Researcher: The target is the Tetracyclin repressor-like C-terminal group 31 domain-containing protein from Microbacterium sp. 69-10, possibly just one domain of it: MAGVAEWIARRELGDAGAPEITTRDEFVGALTRMIEVRSGPLAARTRARYALFLEADDDALRPLREQRTGMEAWVRSILARLGGDAAARNTTFLMAAGDGLLLHRLTVDPDAPIDDVVTRAIDAALQH

The starting binder is a nanobody: QVQLQESGGGLVQAGGSLRLSCAASGTSLKYMDVGWYRQAPGKERELVAGINYDGKTNYADSVKSRFTISRDNAKNTVYLQMNSLKPEDTAVYYCAALDLDRNFKYYWGQGTQVTVSS

Co-folded model of the target and the binder:
């Protein structure tokens, strides 16, 4: 697949801000790309984040928790848009599935499939 | 907060050159895919050139061999070198970046005008 810059070019822009994810397929694509990059070429950064969460004290973790809370809010907003409050309540499930897949690829199988797992997790979060 | 600022646009004669800069603040471009886009009057915005966080590049066919995208992570800046400019390159040029590390959001600059006179 061409780089992410080509994906940006295919989306219509309504203002100077970032485009919103508005469909299930866009969400699957976004999470798939994120996991690919974080468990592949950015794997060292992902390992460092997990290691800090497991080893650091509460004060050292505050910036990482704030970053993680922001990611969680972003996921919640998309689930709410796609499937309402019911889907948004499944935010923790989807975050856990993503973390589990990242950890599996970092530790056991760097070639574990991403798209199928992300698709199933999003469909489960949307209750299908 | 993340901001992208383009610079280097202007008026140039056909056959001339310009170098556009996209400087980022509030984040590091090291973990971002960055693209240059342009929009001519009455036309849709189109990708001109892209550079991934790992350095891979891609170009629209209309600018291939004439334009070169590059990144300087130490200066937190992405460049577009535009050579052999043609009147049809006249457009507002936008820098856009995708944050692969934190939230997978796009950020856009305000644009810089490039005008190529015949």
């Amino acid at each position: 697949m061409a780089g992410v810059a080509e994906w940006i070019a295919r989306r219509e822009l309504g203002d100077a801000g970032a485009p919103e994810i508005t469909t299930r397929d866009e969400f699957v694509g976004a999470l798939t790309r994120m996991i690919e990059v974080r468990s592949g070429p950015l794997a060292a950064r992902t390992r460092a984040r997990y290691a800090l969460f497991l080893e650091a004290d509460d004060d050292a973790l505050r910036p990482l928790r704030e970053q993680r809370t922001g990611m969680e809010a972003w996921v919640r907003s998309i689930l709410a848009r796609l499937g309402g409050d019911a889907a948004a309540r499944n935010t923790t499930f989807l975050m856990a599935a993503g973390d589990g897949l990242l950890l599996h690829r970092l530790t056991v199988d760097p070639d574990a499939p991403i798209d199928d797992v992300v698709t199933r997790a999003i469909d489960a979060a949307l209750q299908h | 907060q993340v901001q992208l600022q383009e610079s280097g646009g202007g008026l140039v004669q056909a056959g001339g050159s310009l170098r556009l800069s996209c400087a980022a603040s509030g984040t590091s471009l090291k973990y971002m895919d960055v693209g240059w886009y342009r929009q001519a009057p009455g036309k849709e915005r189109e990708l001109v050139a892209g550079i991934n966080y790992d350095g891979k590049t891609n170009y629209a066919d209309s600018v291939k061999s004439r334009f070169t995208i590059s990144r300087d992570n130490a200066k937190n800046t992405v460049y577009l070198q535009m050579n052999s400019l043609k009147p049809e390159d006249t457009a507002v040029y936008y820098c856009a970046a995708l944050d692969l590390d934190r939230n997978f959001k796009y950020y856009w600059g305000q644009g810089t005008q490039v005008t190529v006179s015949s």

How does it sit?

Modeller: It has no reliable placement on the target. All structures and outcomes here are computed, with no experimental check. Numbering runs sequentially along each chain, without an antibody scheme, and the parent is the best design so far.

Researcher: Y53R+F104L changes the binder's CDR2 and CDR3 loops, whose contacts are unknown. It would impair recognition. True?

Modeller: True, predicted recognition is impaired. The variant also lacks a dependable pose, so contacts cannot explain why.

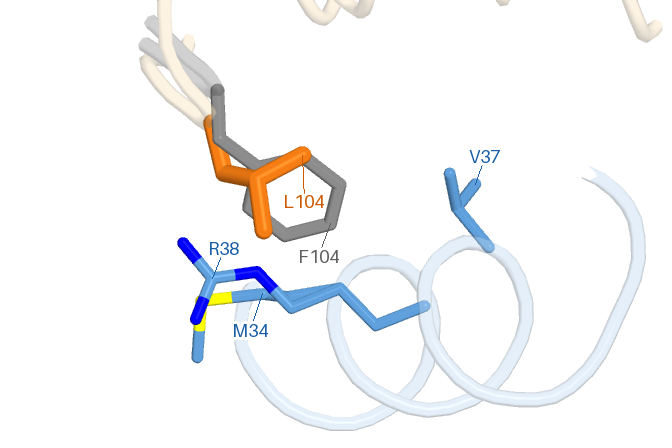
F104L near target Met34, Val37 and Arg38 (blue), with the old side chain gray, the new one orange and the old binder overlaid on the new pose. In every panel, a dashed line is a polar contact in that particular model; the discussion ignores those that don't recur across predictions.

Researcher: What happens with D101M, replacing a CDR3 aspartate with no established partners?

Modeller: Predicted binding deteriorates. Methionine removes a negative charge, but the placement stays too uncertain to interpret.

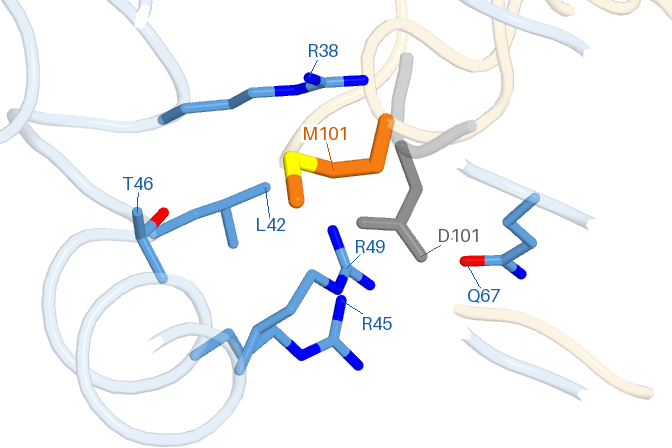
D101M near target Arg38, Leu42, Arg45 and Arg49.

Researcher: Rate D101I, at that same aspartate: helps, hurts, or neutral?

Modeller: It hurts in the prediction, again without a settled pose. Both hydrophobic replacements lose, suggesting the charge is useful.

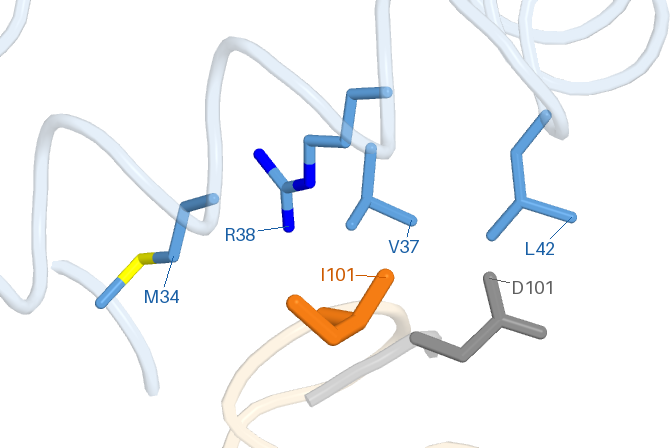
D101I near target Met34, Val37, Arg38 and Leu42, with the old binder overlaid on the new pose.

Researcher: Tyr31 in CDR1 has no known contacts either. Does the Y31S variant hold on more tightly?

Modeller: Seemingly not; its modelled grip stays similar. Serine rests against target Leu42, but the starting design remains the parent.

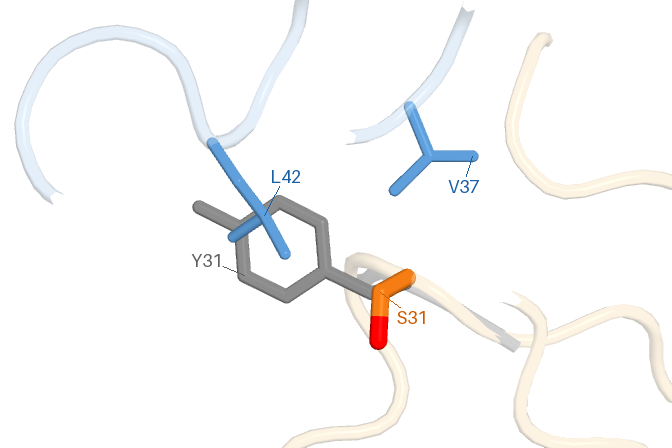
Y31S near target Val37 and Leu42, with the old binder overlaid on the new pose.

Researcher: R102Y+Y106T replaces two CDR3 residues without defined partners. Recognition would suffer. True?

Modeller: Not true; predicted recognition improves, and this becomes the parent. Tyr102 lies against target Arg38, Thr46 and Arg49, hydrogen bonding to Thr46. Thr106 touches target Ile8 and Pro19 and hydrogen bonds to the Gly17 backbone. Removing a positive charge beside arginines plausibly helps, though this variant cannot separate the substitutions.

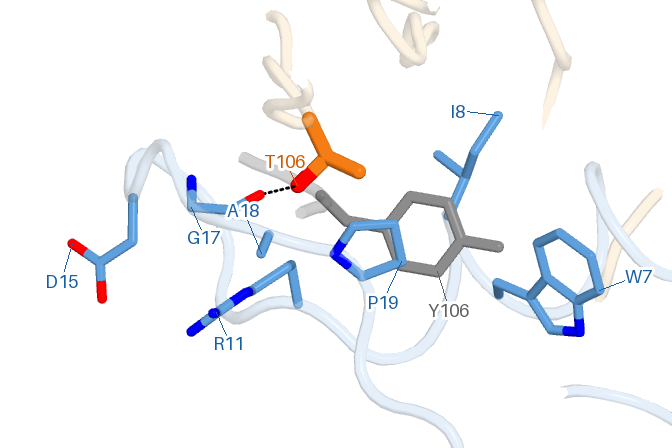
Y106T near target Ile8, Gly17 and Pro19.

Researcher: Leu100 in CDR3 now rests on target Arg33 and Val37. What happens with L100E?

Modeller: Predicted binding deteriorates sharply, and the pose becomes uncertain. Despite the nearby arginine, a carboxylate probably suits this partly nonpolar spot poorly.

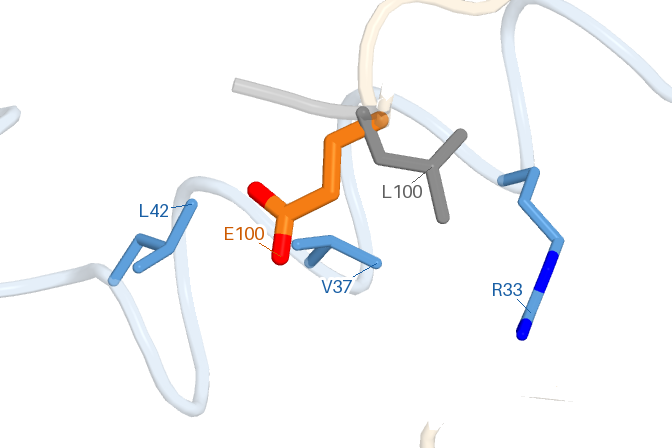
L100E near target Arg33, Val37 and Leu42, overlaid on the parent's pose.

Researcher: How would you rate L100I, replacing the same leucine against target Arg33 and Val37?

Modeller: It hurts computed binding, leaving no reliable placement. Isoleucine is also hydrophobic but branches nearer the backbone, so shape seems to matter.

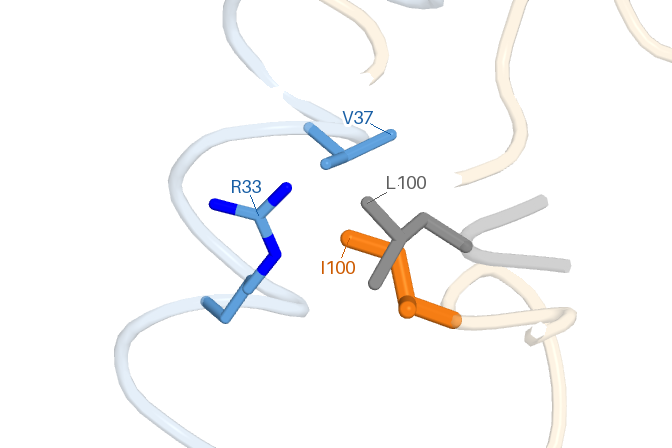
L100I near target Arg33 and Val37.

Researcher: Leu98 in CDR3 touches target Val4, Ile8 and Pro19. Does L98W tighten the hold?

Modeller: Seemingly yes, by prediction, and it is carried forward. Trp98 meets target Ala18, Pro19, Ala30, Met34 and Trp74, its broad ring probably covering this hydrophobic patch well. The binder repositions: its Tyr53 gains a hydrogen bond to target Glu36 and its Phe104 reaches Gly70, while its Thr106 leaves target Pro19 and its Trp108 leaves Ile8.

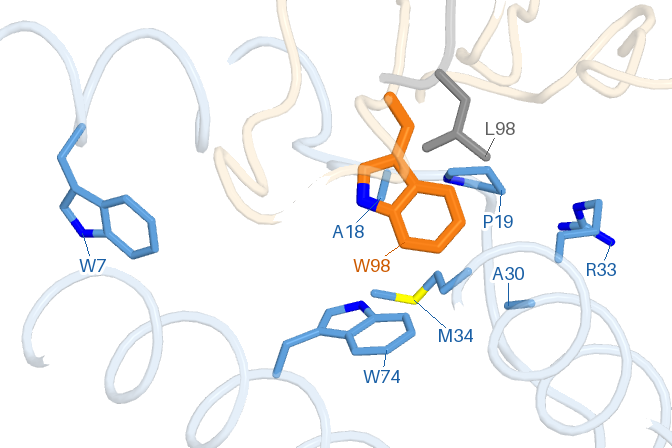
L98W near target Ala18, Pro19, Ala30, Met34 and Trp74.

Researcher: Asn52 in CDR2 touches target Arg33. Binder Leu100 contacts target Arg33, Met34 and Val37, and its backbone hydrogen bonds to Arg38. N52G+L100M would impair recognition. True?

Modeller: True, predicted recognition is greatly impaired. Methionine keeps leucine's contacts, but glycine only grazes Arg33. The pose moves, and although binder Asp54 gains a salt bridge to target Arg33, binder Tyr31, Trp98 and Tyr102 lose target Val37, Trp74 and Arg38, respectively. Either substitution could be responsible.

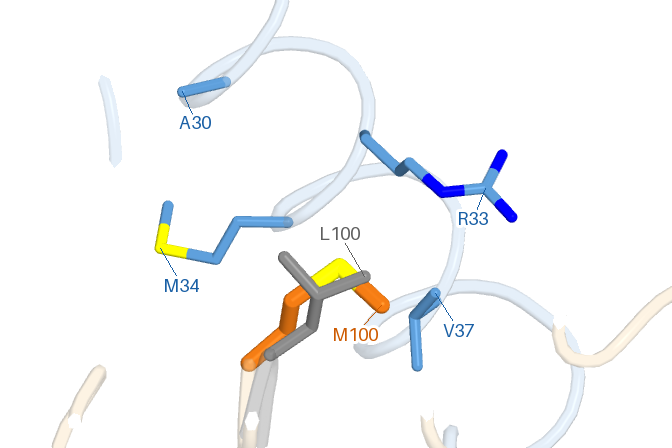
L100M near target Ala30, Arg33, Met34 and Val37.

Researcher: The binder's Asp33, in CDR1, lies against the target's Arg33 and forms a salt bridge with it. What happens with D33V?

Modeller: Predicted binding deteriorates badly, with no trustworthy pose left. Valine cannot pair with arginine's charge, so that bridge is probably an anchor.

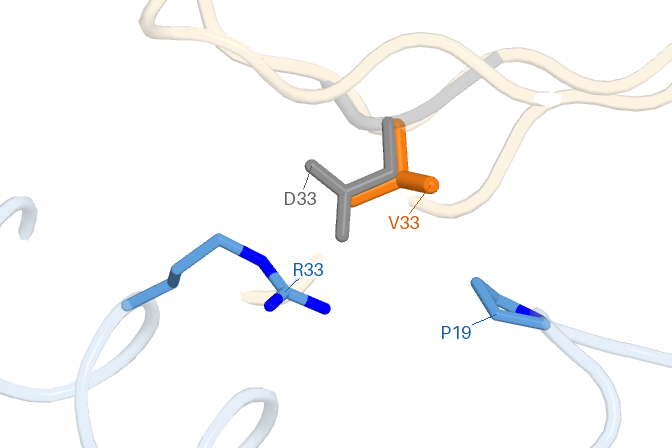
D33V near target Pro19 and Arg33, overlaid on the parent's pose.

Researcher: Binder Asn52 and Tyr53 both touch target Arg33; the tyrosine also meets Val37 and hydrogen bonds to Glu36. Rate N52Y+Y53K.

Modeller: It hurts severely in the prediction, and the placement becomes unclear. Losing Tyr53's ring and hydrogen bond could explain that, but two residues change together.

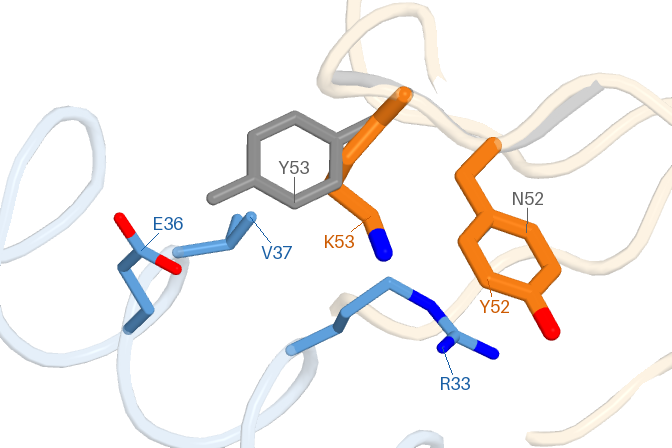
N52Y+Y53K near target Arg33, Glu36 and Val37, overlaid on the parent's pose.

Researcher: Binder Tyr102 leans on target Arg38 and Arg49. Does the Y102R reversion hold more tightly?

Modeller: Seemingly not; its modelled grip loosens greatly. Arg102 sits near target Arg45, suggesting charge repulsion. As the pose shifts, binder Trp98 loses target Trp74 and binder Phe104 loses Gly70.

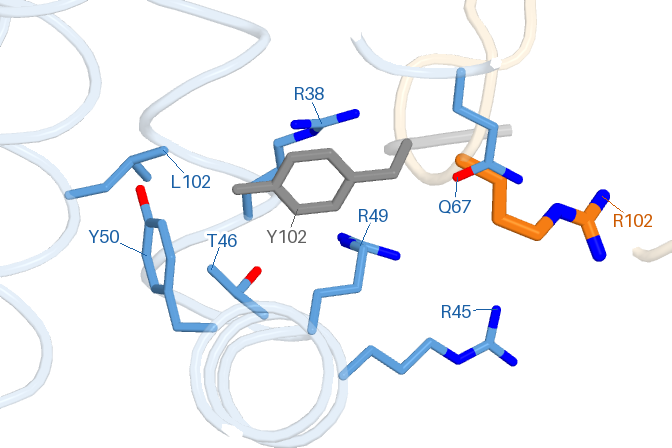
Y102R near target Arg38, Arg45 and Arg49.

Researcher: Binder Thr106 touches target Gly17. T106S would impair recognition. True?

Modeller: Not true; predicted recognition stays steady, and the parent keeps threonine. In an adjusted pose, serine hydrogen bonds to the Gly17 backbone and binder Phe104 reaches target Ala18. Threonine's methyl group appears dispensable.

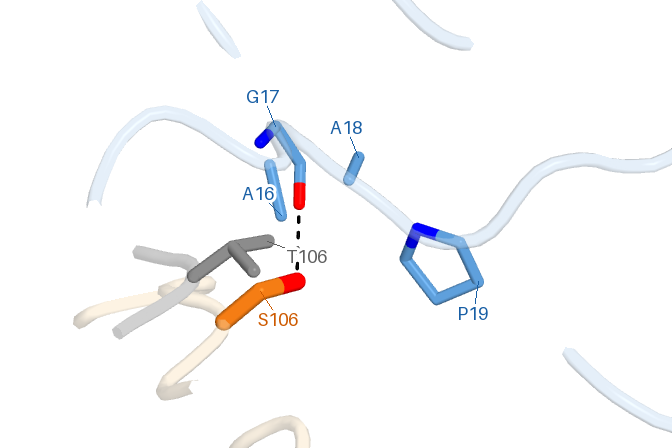
T106S near target Ala16, Gly17, Ala18 and Pro19.

Researcher: What happens with Y102F, which removes the hydroxyl from the ring against target Arg38 and Arg49?

Modeller: Binding is expected to stay level, so the parent stands. The pose moves, with phenylalanine retaining only Arg49. The ring probably matters more than its hydroxyl.

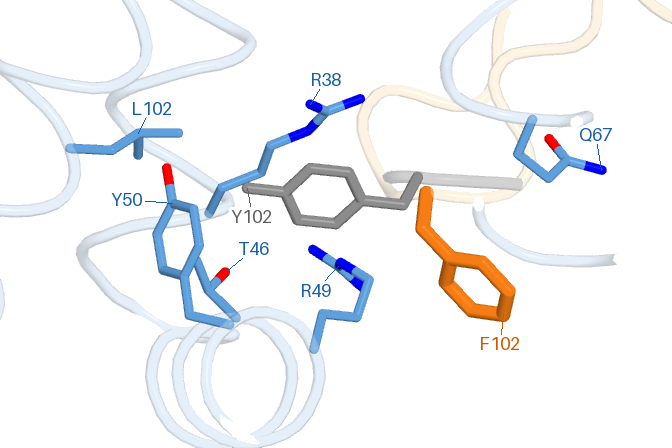
Y102F near target Arg38, Thr46, Arg49 and Gln67.

Researcher: Binder Asp101 now forms salt bridges with target Arg45 and Arg49, touches Leu42, and hydrogen bonds through its backbone to Arg38. Rate D101Y.

Modeller: It hurts predicted binding heavily. Tyrosine keeps the backbone bond, touches all those residues and hydrogen bonds to target Thr46, but the salt bridges vanish. The binder also shifts, losing packing at its Asp33, Trp98 and Tyr102. Added contacts apparently cannot replace the complementary charge.

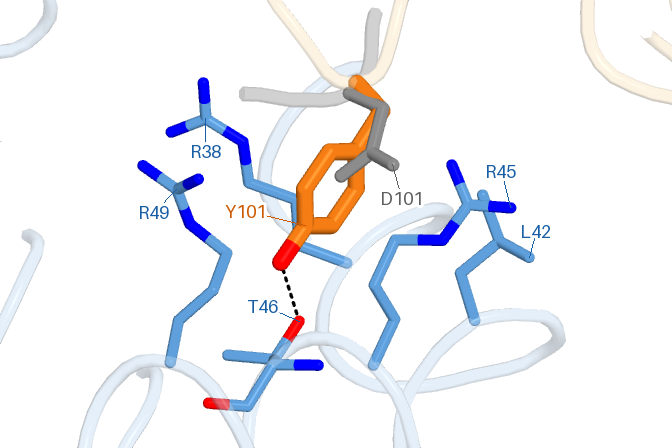
D101Y near target Arg38, Leu42, Arg45, Thr46 and Arg49.

Researcher: Binder Asn52 rests against target Arg33. Does N52Y alone give a tighter hold?

Modeller: Seemingly yes; predicted binding improves, making this the parent. Tyr52 still contacts Arg33, and a shift brings binder Tyr102 against target Gln67. A ring may offer arginine a broader surface. The earlier N52Y+Y53K loss therefore points to Y53K, alone or in combination.

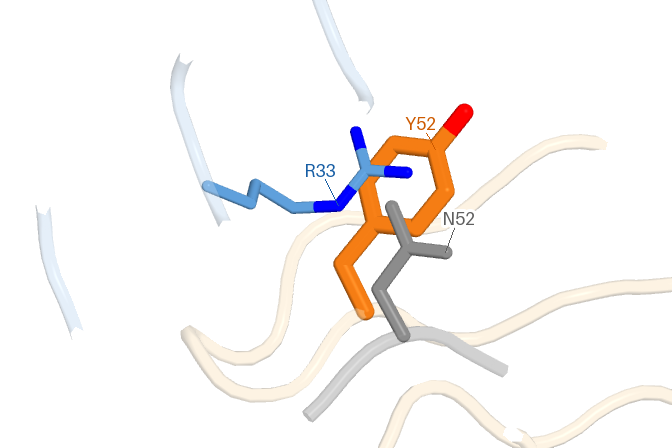
N52Y beside target Arg33.

Researcher: In this parent, Tyr102 touches target Arg49 and Gln67. Y102F would impair recognition here. True?

Modeller: Not true; computed recognition stays steady, and tyrosine is retained. Phenylalanine keeps both contacts and adds target Leu64, while binder Thr106 loses a hydrogen bond to the target's Gly17 backbone. Again the hydroxyl seems optional.

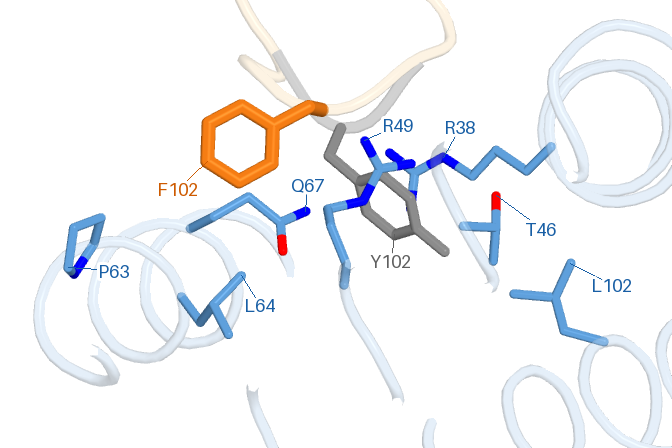
Y102F near target Arg49, Leu64 and Gln67.

Researcher: Which design is best overall?

Modeller: The one carrying N52Y+L98W+R102Y+Y106T. It is predicted to be far better than the start, with moderate confidence in its interface: QVQLQESGGGLVQAGGSLRLSCAASGTSLKYMDVGWYRQAPGKERELVAGIYYDGKTNYADSVKSRFTISRDNAKNTVYLQMNSLKPEDTAVYYCAAWDLDYNFKTYWGQGTQVTVSS

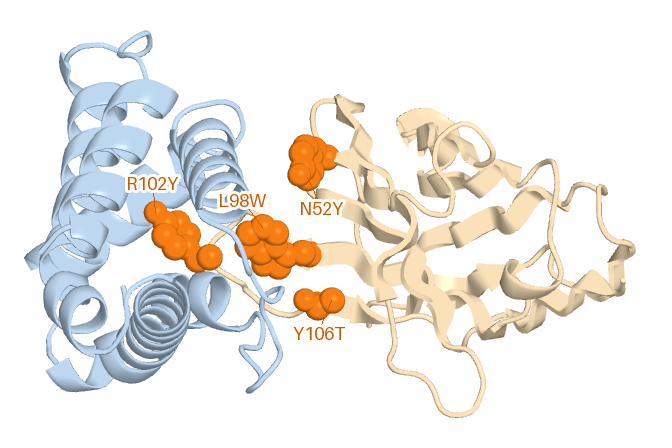
The whole final complex, with the target pale blue, the binder pale orange and side chains that differ from the start as orange spheres.

Researcher: What does this target want from a binder?

Modeller: The predictions favor a CDR3 that covers hydrophobic surface: Trp98 and Phe104 against target Met34 and Trp74, and Leu100 against Met34 and Val37. Around these, they favor acids and rings facing the target's arginines. Binder Asp33 and Tyr52 meet target Arg33, binder Asp101 pairs with Arg45, and tyrosine or phenylalanine at binder position 102 lies against Arg49. Binder Tyr53 appears worth keeping beside target Glu36, and either threonine or serine at 106 suits the target's Gly17.

They disfavor removing either aspartate, placing arginine at 102, putting glutamate or isoleucine at 100 and, probably, lysine at 53.